# Designing a minibinder against a fungal DJ-1/PfpI domain protein

This site on a DJ-1/PfpI domain-containing protein from Dikarya poses a mixed chemical problem. Leucine, proline and valine side chains form a nonpolar patch beside acidic residues and exposed backbone. A binder has to cover the patch while giving polar partners to any polar groups it shields from water.

Target sequence: MAQHIVKIGVYIPGDAQLLDVACVDVLGMMSSDYMTAAGLPEQLVAVAPMVNIVYITTVETMAKKAVQLTSSMTMVPTHDILHPDVQPGKLDVVVIPGPAPDLVLASDDREFLRRHAEEPATDILSICTGIYVCGQAGILAGKKACGPRDLQGDIAAKFPGVTLLGDTQRWAHDGNLWSSGGITNGNDMVAAYARASKHFPPPVVELACSIADVGERGQMYDS

Starting binder: SRQFRRYLRRMRRLFRALKEFVEEALDADPDAEDEDREFLDEMMAYIARFFERKKRRLGVDEEEEEEFFEMAAEQFPDLFDIIDSYQ

A model of the two together, with the target as the first chain:
């Protein structure tokens, strides 16, 4: 099997919950570089993908060269939405960690995300309050989705036409949209995504999940 | 222990994924048997080192250790049998 590059864009329009970003590291652990560092056999490393991760923000935030995360972390974004390497059709995965739920997206950012979601080969992975970003981008209509368990009513009121499963499910998958409840639900969703995806060979996925201690809890909440 | 049971489930998944990976590799290129044996040997060594670290951290008792090796022996004979069938 020929080695390929998985192109992941992490979209953070102004701020994000740090732990919602952690799932990106789970996917990065499935890379050939990580597998080499872990001392795995060369045959497995050769079929593990390269994983190229970029951090995408608004033009305004990119000009500041700083994205705020919770817990007093500041990161340097790598791209804004105008960069040619992150245009629709250029990414395999777009990850949307949760921002403040009252964040309002500019029209250019809404269009950027909508066009990515319309690409059939691009998967959208929304964590926590990332569902509000998806809603503003017009991605949720006609979809089954999850957001934070205690916010189902608010999401339904703001984005009519979505079927919300978050009362009972920790994540949902509908077409190219994957969406999860808060924080650690996103890690388990990403494990499920990687298991379903053709981007990642099964032994690479299972080893990364074992090291990261994710992907064992089921899709349903225990209540 | 509950931590050991969780670890055992993860290793079962890993072994199944390894079996499927080897089966697909042999289907794609049956003449690559030496590479598949080398892969299996290296994964066995990696798993053994990983288990020894986990044993120390979890305080795995003799009965639990025996259970792990019984599970591994069941899974790995299947993998070797698959490779041998392409000879």
């Amino acid at each position: 099997m020929a080695q390929h590059i998985v192109k992941i864009g992490v979209y953070i329009p102004g701020d994000a919950q740090l732990l919602d970003v952690a799932c990106v590291d789970v996917l990065g652990m499935m890379s050939s570089d990580y597998m080499t560092a872990a001392g795995l056999p060369e045959q497995l490393v050769a079929v593990a993908p390269m994983v190229n991760i970029v951090y995408i923000t608004t033009v305004e935030t990119m000009a500041k060269k700083a994205v705020q995360l919770t817990s007093s972390m500041t990161m340097v974004p790598t791209h804004d939405i105008l960069h040619p390497d992150v245009q629709p059709g250029k990414l395999d995965v777009v990850v949307i960690p949760g921002p403040a739920p009252d964040l309002v997206l500019a029209s250019d950012d809404r269009e950027f995300l909508r066009r990515h979601a319309e690409e059939p080969a691009t998967d959208i992975l929304s964590i926590c309050t990332g569902i509000y970003v998806c809603g503003q981008a017009g991605i949720l209509a006609g979809k089954k989705a999850c957001g934070p368990r205690d916010l189902q009513g608010d999401i339904a009121a703001k984005f009519p036409g979505v079927t919300l499963l978050g009362d009972t499910q920790r994540w949902a998958h509908d077409g190219n949209l994957w969406s999860s409840g808060g924080i650690t639900n996103g890690n388990d969703m990403v494990a499920a995504y990687a298991r379903a995806s053709k981007h990642f060979p099964p032994p690479v996925v299972e080893l990364a999940c074992s090291i990261a201690d994710v992907g064992e809890r089921g899709q349903m909440y225990d209540s | 222990s509950r931590q050991f049971r969780r670890y055992l489930r993860r290793m079962r998944r890993l072994f199944r994924a390894l079996k499927e990976f080897v089966e697909e590799a042999l289907d794609a290129d049956p003449d690559a048997e030496d590479e598949d044996r080398e892969f299996l040997d290296e994964m066995m060594a990696y798993i053994a080192r990983f288990f020894e670290r986990k044993k120390r951290r979890l305080g795995v008792d003799e009965e639990e250790e025996e259970e792990f090796f019984e599970m591994a022996a069941e899974q790995f004979p299947d993998l070797f049998d698959i490779i041998d069938s392409y000879q």

All structures and binding outcomes here are predictions, with no affinity measurements behind them.

In the starting model, the binder's helix 1 presents R9, R10 and R13 to the acidic region around target D213 and E216, and L14, A17 and F21 to the nonpolar patch. Helix 2 lies along target residues L40 to L44. Each variant is built on the best design so far and compared with it. Mutations always refer to the binder.

## 1. R10Q/R16P

The binder receives R10Q/R16P, and the predicted outcome is a decline in binding. R10 forms salt bridges with target D213 and E216 and hydrogen bonds to the backbone of C209 and V214, whereas R16 has no steady partner. The variant cannot be placed reliably on the target. Proline lacks the amide hydrogen a helix needs, so P16 may distort helix 1, though the two mutations are not separated here.

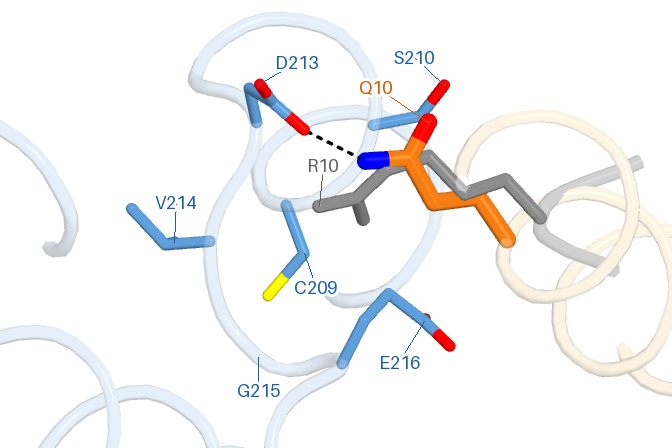
R10Q beside target C209, S210 and D213 to E216, with the old side chain gray, the new one orange and target residues blue. Here and below, any dashes link polar atoms that lie close in one sampled model; the text goes by what most predictions agree on, which may be fewer bonds.

## 2. R2A

If R2A is applied, binding is expected to stay flat. Neither side chain at this end of helix 1 holds a contact with the target, which probably explains the tolerance. Binder E42 loses its contact with target P41 at no evident cost.

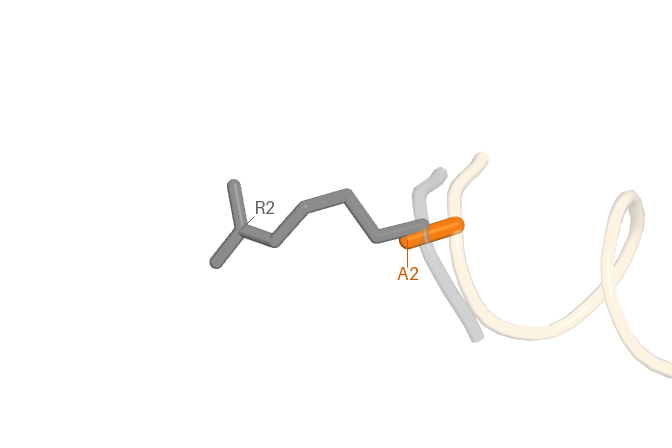
R2A, with no target residue near enough to draw.

## 3. M43I

If M43I is introduced, predicted binding stays about the same. Isoleucine is nonpolar, close to methionine in size, and rests against target P41 just as methionine does. On helix 1, R6 gains a contact with target E216, while R9 loses its salt bridge and R10 one backbone hydrogen bond.

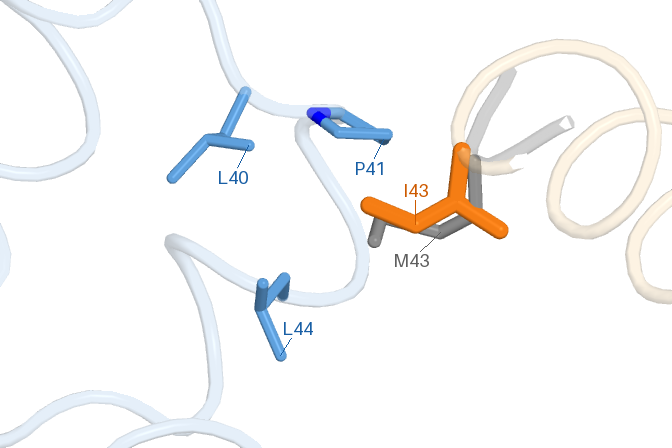
M43I near target L40, P41 and L44.

## 4. M43F

Due to M43F, the modelled interaction is undermined, and no dependable binding mode emerges. Since isoleucine is accepted here, a plausible inference is that the space against target P41 suits an aliphatic chain but not a broad, rigid ring.

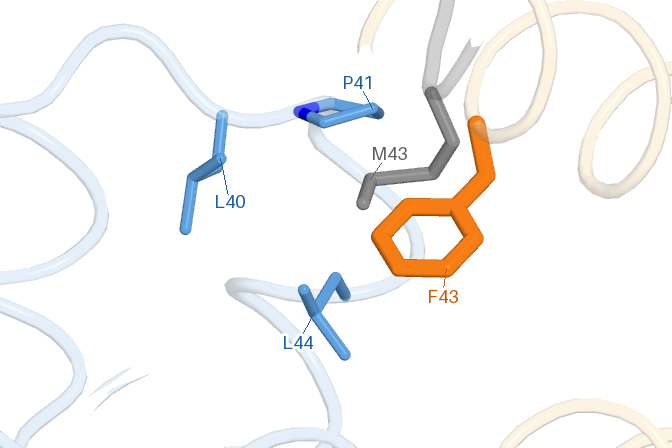
M43F near target L40, P41 and L44.

## 5. E38P

For E38P, computed binding persists unchanged relative to the best design so far. E38 only grazes target Q43, and proline makes no lasting contact. The position is near the start of helix 2, where proline is usually easier to accommodate than in mid-helix.

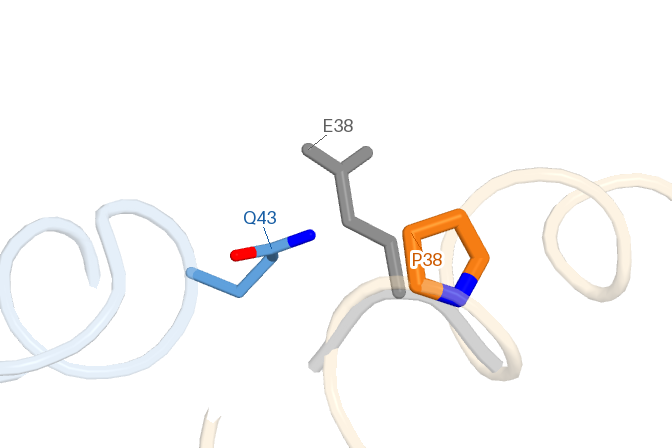
E38P near target Q43.

## 6. F39S

With F39S, the binder is predicted to bind less avidly. F39 covers target Q43 and L44, and the serine variant has no well-defined position on the target. A small polar side chain presumably leaves that surface uncovered.

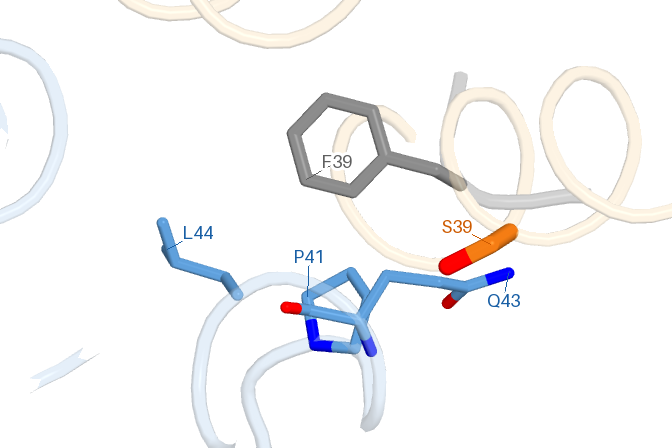
F39S near target P41, Q43 and L44, with the variant laid onto the earlier design's pose.

## 7. R10K/Y46N

R10K/Y46N brings essentially no change in predicted binding. K10 keeps the salt bridge to target D213 and hydrogen bonds to the S210 backbone, but gives up E216. Where Y46 lies against target L40, N46 touches P41 and hydrogen bonds to Q43. The binder shifts, drawing its E42 and M43 toward Q43, so new contacts may offset the lost ones. The starting design remains the best design so far.

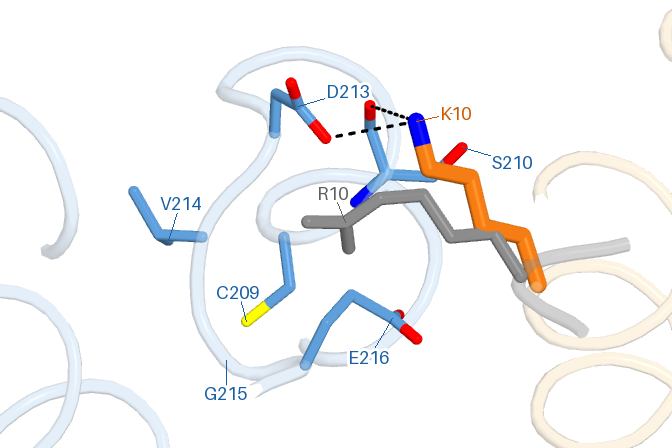
R10K beside target C209, S210 and D213 to E216.

## 8. R10K/F39L/M43Y

If R10K/F39L/M43Y is applied, computed binding goes down sharply, and the variant's placement becomes uncertain. Lysine at position 10 is tolerated in variant 7, which points toward helix 2. L39 offers less surface to target Q43 and L44, and Y43 puts a ring near P41, as in variant 4. Neither is isolated as the cause.

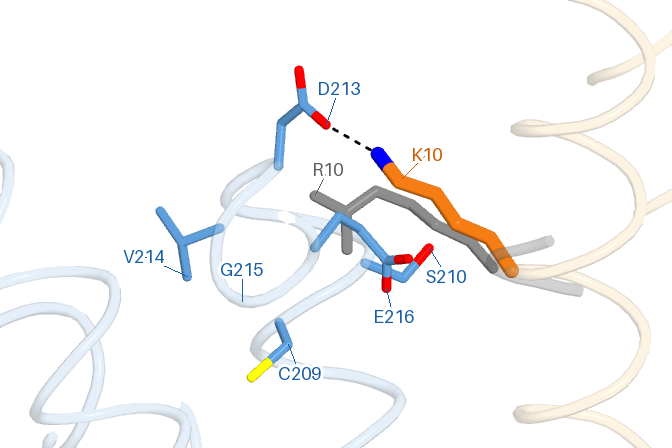
R10K, one of this variant's mutations, beside target C209, S210 and D213 to E216.

## 9. D36Q/Y46W

If D36Q/Y46W is introduced, predicted binding improves greatly. D36 has no steady partner, but the longer, neutral Q36 hydrogen bonds to target Q43. W46 keeps the tyrosine's contact with target L40, extends to L207 and I211, and hydrogen bonds to the A38 backbone. An indole suits such a spot because it combines a wide nonpolar face with an NH donor.

Binder M43 also reaches target L207, and F50 reaches S210, although F39 loses L44. The credit belongs to the pair, and both mutations are carried forward.

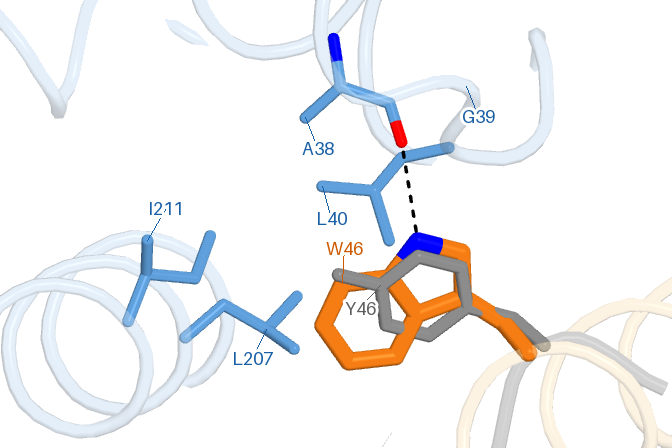
Y46W among target A38, G39, L40, L207 and I211.

## 10. R9W/F39V/E42V

Due to R9W/F39V/E42V, the predicted interaction is severely weakened, with no trustworthy model of the complex. R9 only brushes target E216 at this stage, while F39 and E42 flank target P41. Valine is short and a poor helix former, so two of them could both thin this contact and loosen helix 2. The bulky W9 may contribute too.

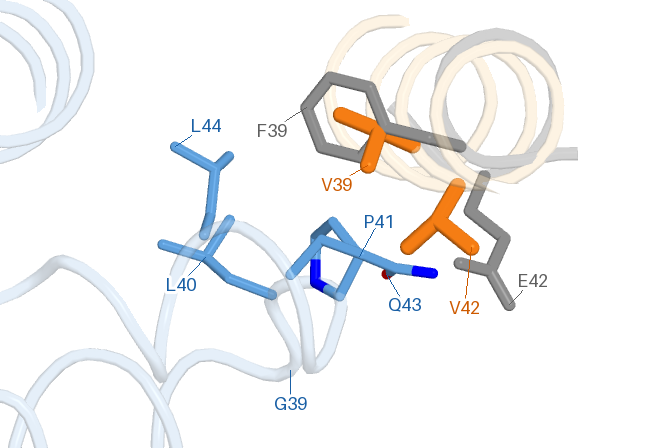
F39V and E42V near target G39, L40, P41, Q43 and L44.

## 11. R10Q/F21M/Y86F

For R10Q/F21M/Y86F, modelled binding holds roughly level. Q10 replaces the salt bridge to target D213 with a hydrogen bond and stays against S210 and E216. M21 meets the same target residues as F21, namely Q43, L44, V47 and P203. Position 86, on helix 3, has no steady target contact either way. The variant is not carried forward.

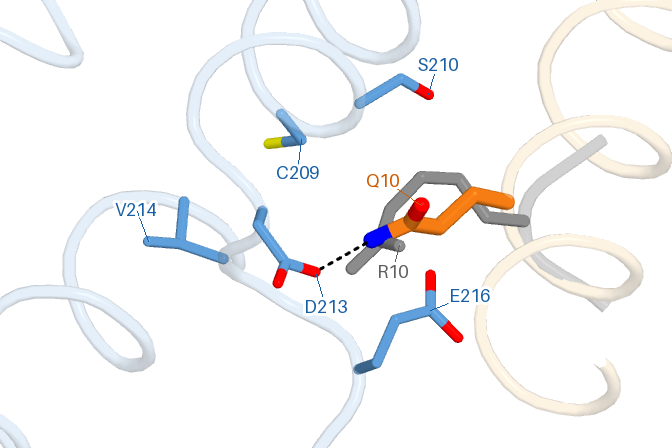
R10Q beside target C209, S210, D213, V214 and E216.

## 12. R9K/L18R/F50N

With R9K/L18R/F50N, the binder is expected to bind far less avidly, and its position on the target is unresolved. R9K keeps its charge, but L18R puts a new one at the edge of the nonpolar patch, by target P203. F50N removes the ring covering target S210 and I211. Either loss of nonpolar character could be responsible.

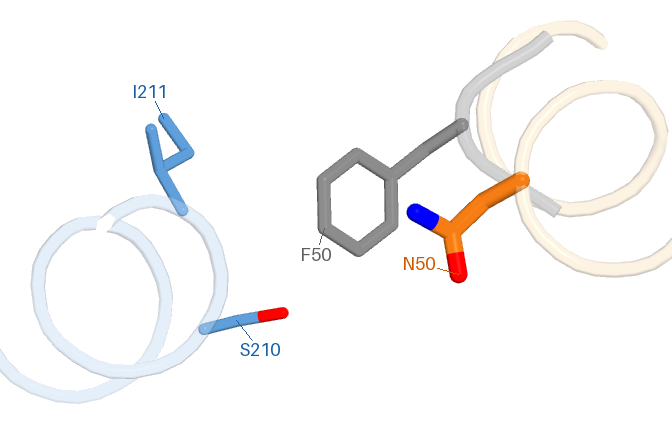
F50N near target S210 and I211.

## 13. R10Q

R10Q is made on its own, and the predicted outcome is an improvement. As in variant 11, glutamine hydrogen bonds to target D213 and lies against S210 and E216. The contacts do not explain why this beats a salt bridge, though a neutral amide may be cheaper to bury and may ease repulsion among the arginines of helix 1.

The result suggests that F21M/Y86F cancels the gain in variant 11, and adds to the suspicion on R16P in variant 1. R10Q is carried forward.

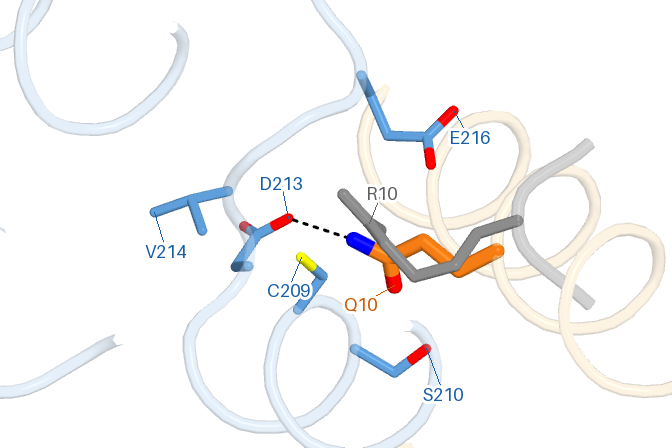
R10Q as a single mutation beside target C209, S210, D213, V214 and E216.

## 14. R9L/L14V/A17P

If R9L/L14V/A17P is applied, predicted binding drops steeply. L9 cannot form the salt bridge that R9 makes with target E216 in the best design so far. V14 only skims target E206 and L207, which leucine contacts firmly. P17 still meets target P202 and P203 and adds E206, but probably strains helix 1. Q10 also loses its hydrogen bond to target D213, so the damage seems spread along the helix.

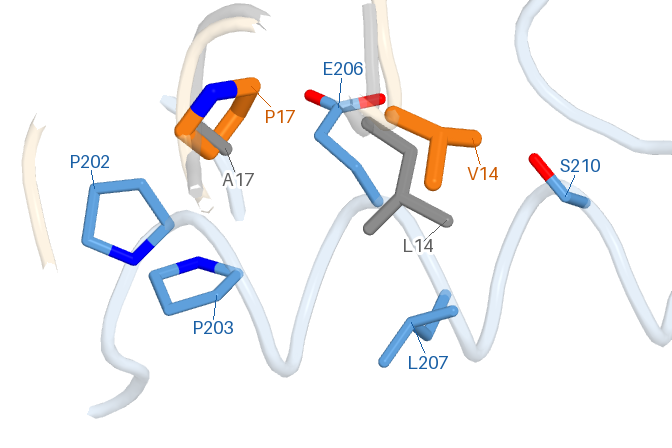
A17P and L14V facing target P202, P203, E206, L207 and S210.

## 15. R9A/E35K/F39Y

If R9A/E35K/F39Y is introduced, computed binding weakens greatly, and no convincing complex is obtained. A9 forfeits the salt bridge to target E216, K35 reverses a charge at the fringe of Q43, and Y39 adds a hydroxyl to the ring lying against P41 and Q43. Their separate effects are unknown.

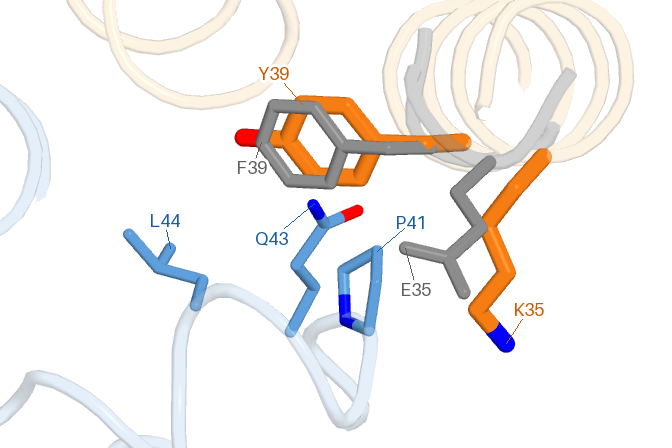
F39Y and E35K near target P41, Q43 and L44.

## 16. A48R/F50Y/R57E

Due to A48R/F50Y/R57E, the modelled interaction is reinforced. Y50 keeps the ring against target S210 and I211 and adds hydrogen bonds to both the side chain and backbone of S210. Q10 gains a hydrogen bond to S210 too, although W46 loses touch with target I211. Positions 48 and 57 have no steady target contact before or after, making F50Y the likeliest contributor, but it is not tested alone. All three mutations are kept.

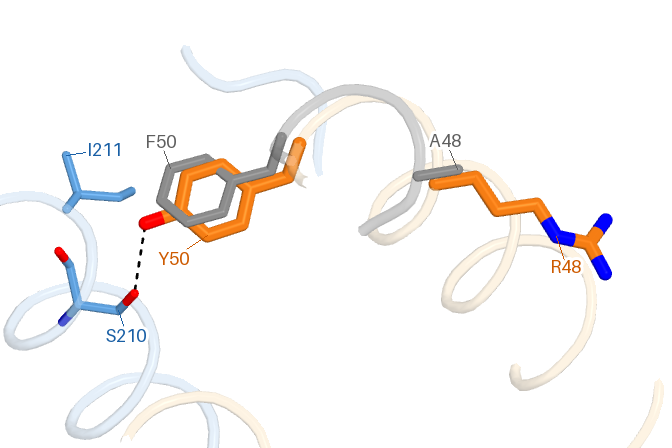
F50Y and A48R, with target S210 and I211 drawn.

## The resulting design

Variant 16 is the overall best, carrying R10Q/D36Q/Y46W/A48R/F50Y/R57E. It is predicted to bind far better than the starting design, with a confidently modelled interface.

Final binder: SRQFRRYLRQMRRLFRALKEFVEEALDADPDAEDEQREFLDEMMAWIRRYFERKKRELGVDEEEEEEFFEMAAEQFPDLFDIIDSYQ

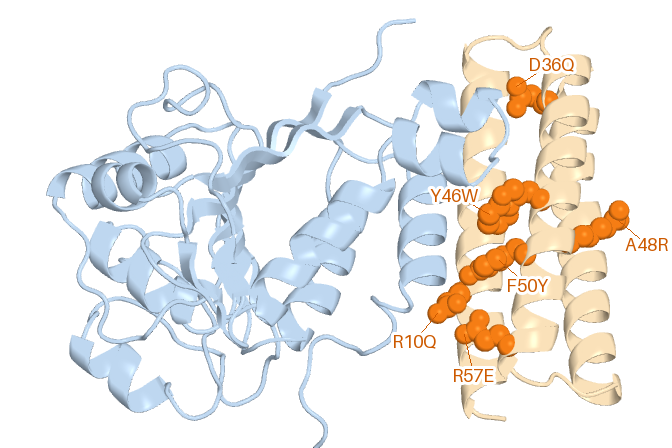
The final complex, with the target pale blue, the binder pale orange and side chains that differ from the start as orange spheres.

## What the target wants from a binder

The predictions favor a nonpolar center with hydrogen bonding groups at its margins. On helix 1, L14, A17 and F21 cover the patch around target P202, P203, L207 and V47. On helix 2, F39 and a medium aliphatic residue at 43, methionine or isoleucine, sit against target P41. The best designs have tryptophan at 46, spanning target L40 and L207 and bonding to the A38 backbone. Glutamine at 36 pairs with target Q43, and tyrosine at 50 with S210.

At the acidic edge, the models retain R6, R9 and R13 as salt bridge partners for target D213 and E216, but prefer neutral glutamine at 10 once Q36 and W46 are present.

The predictions argue against shrinking F39 or placing a ring at 43. On evidence from combined mutations only, they also disfavor proline in the middle of helix 1, trimming L14, a charge at 18 and losing the ring at 50.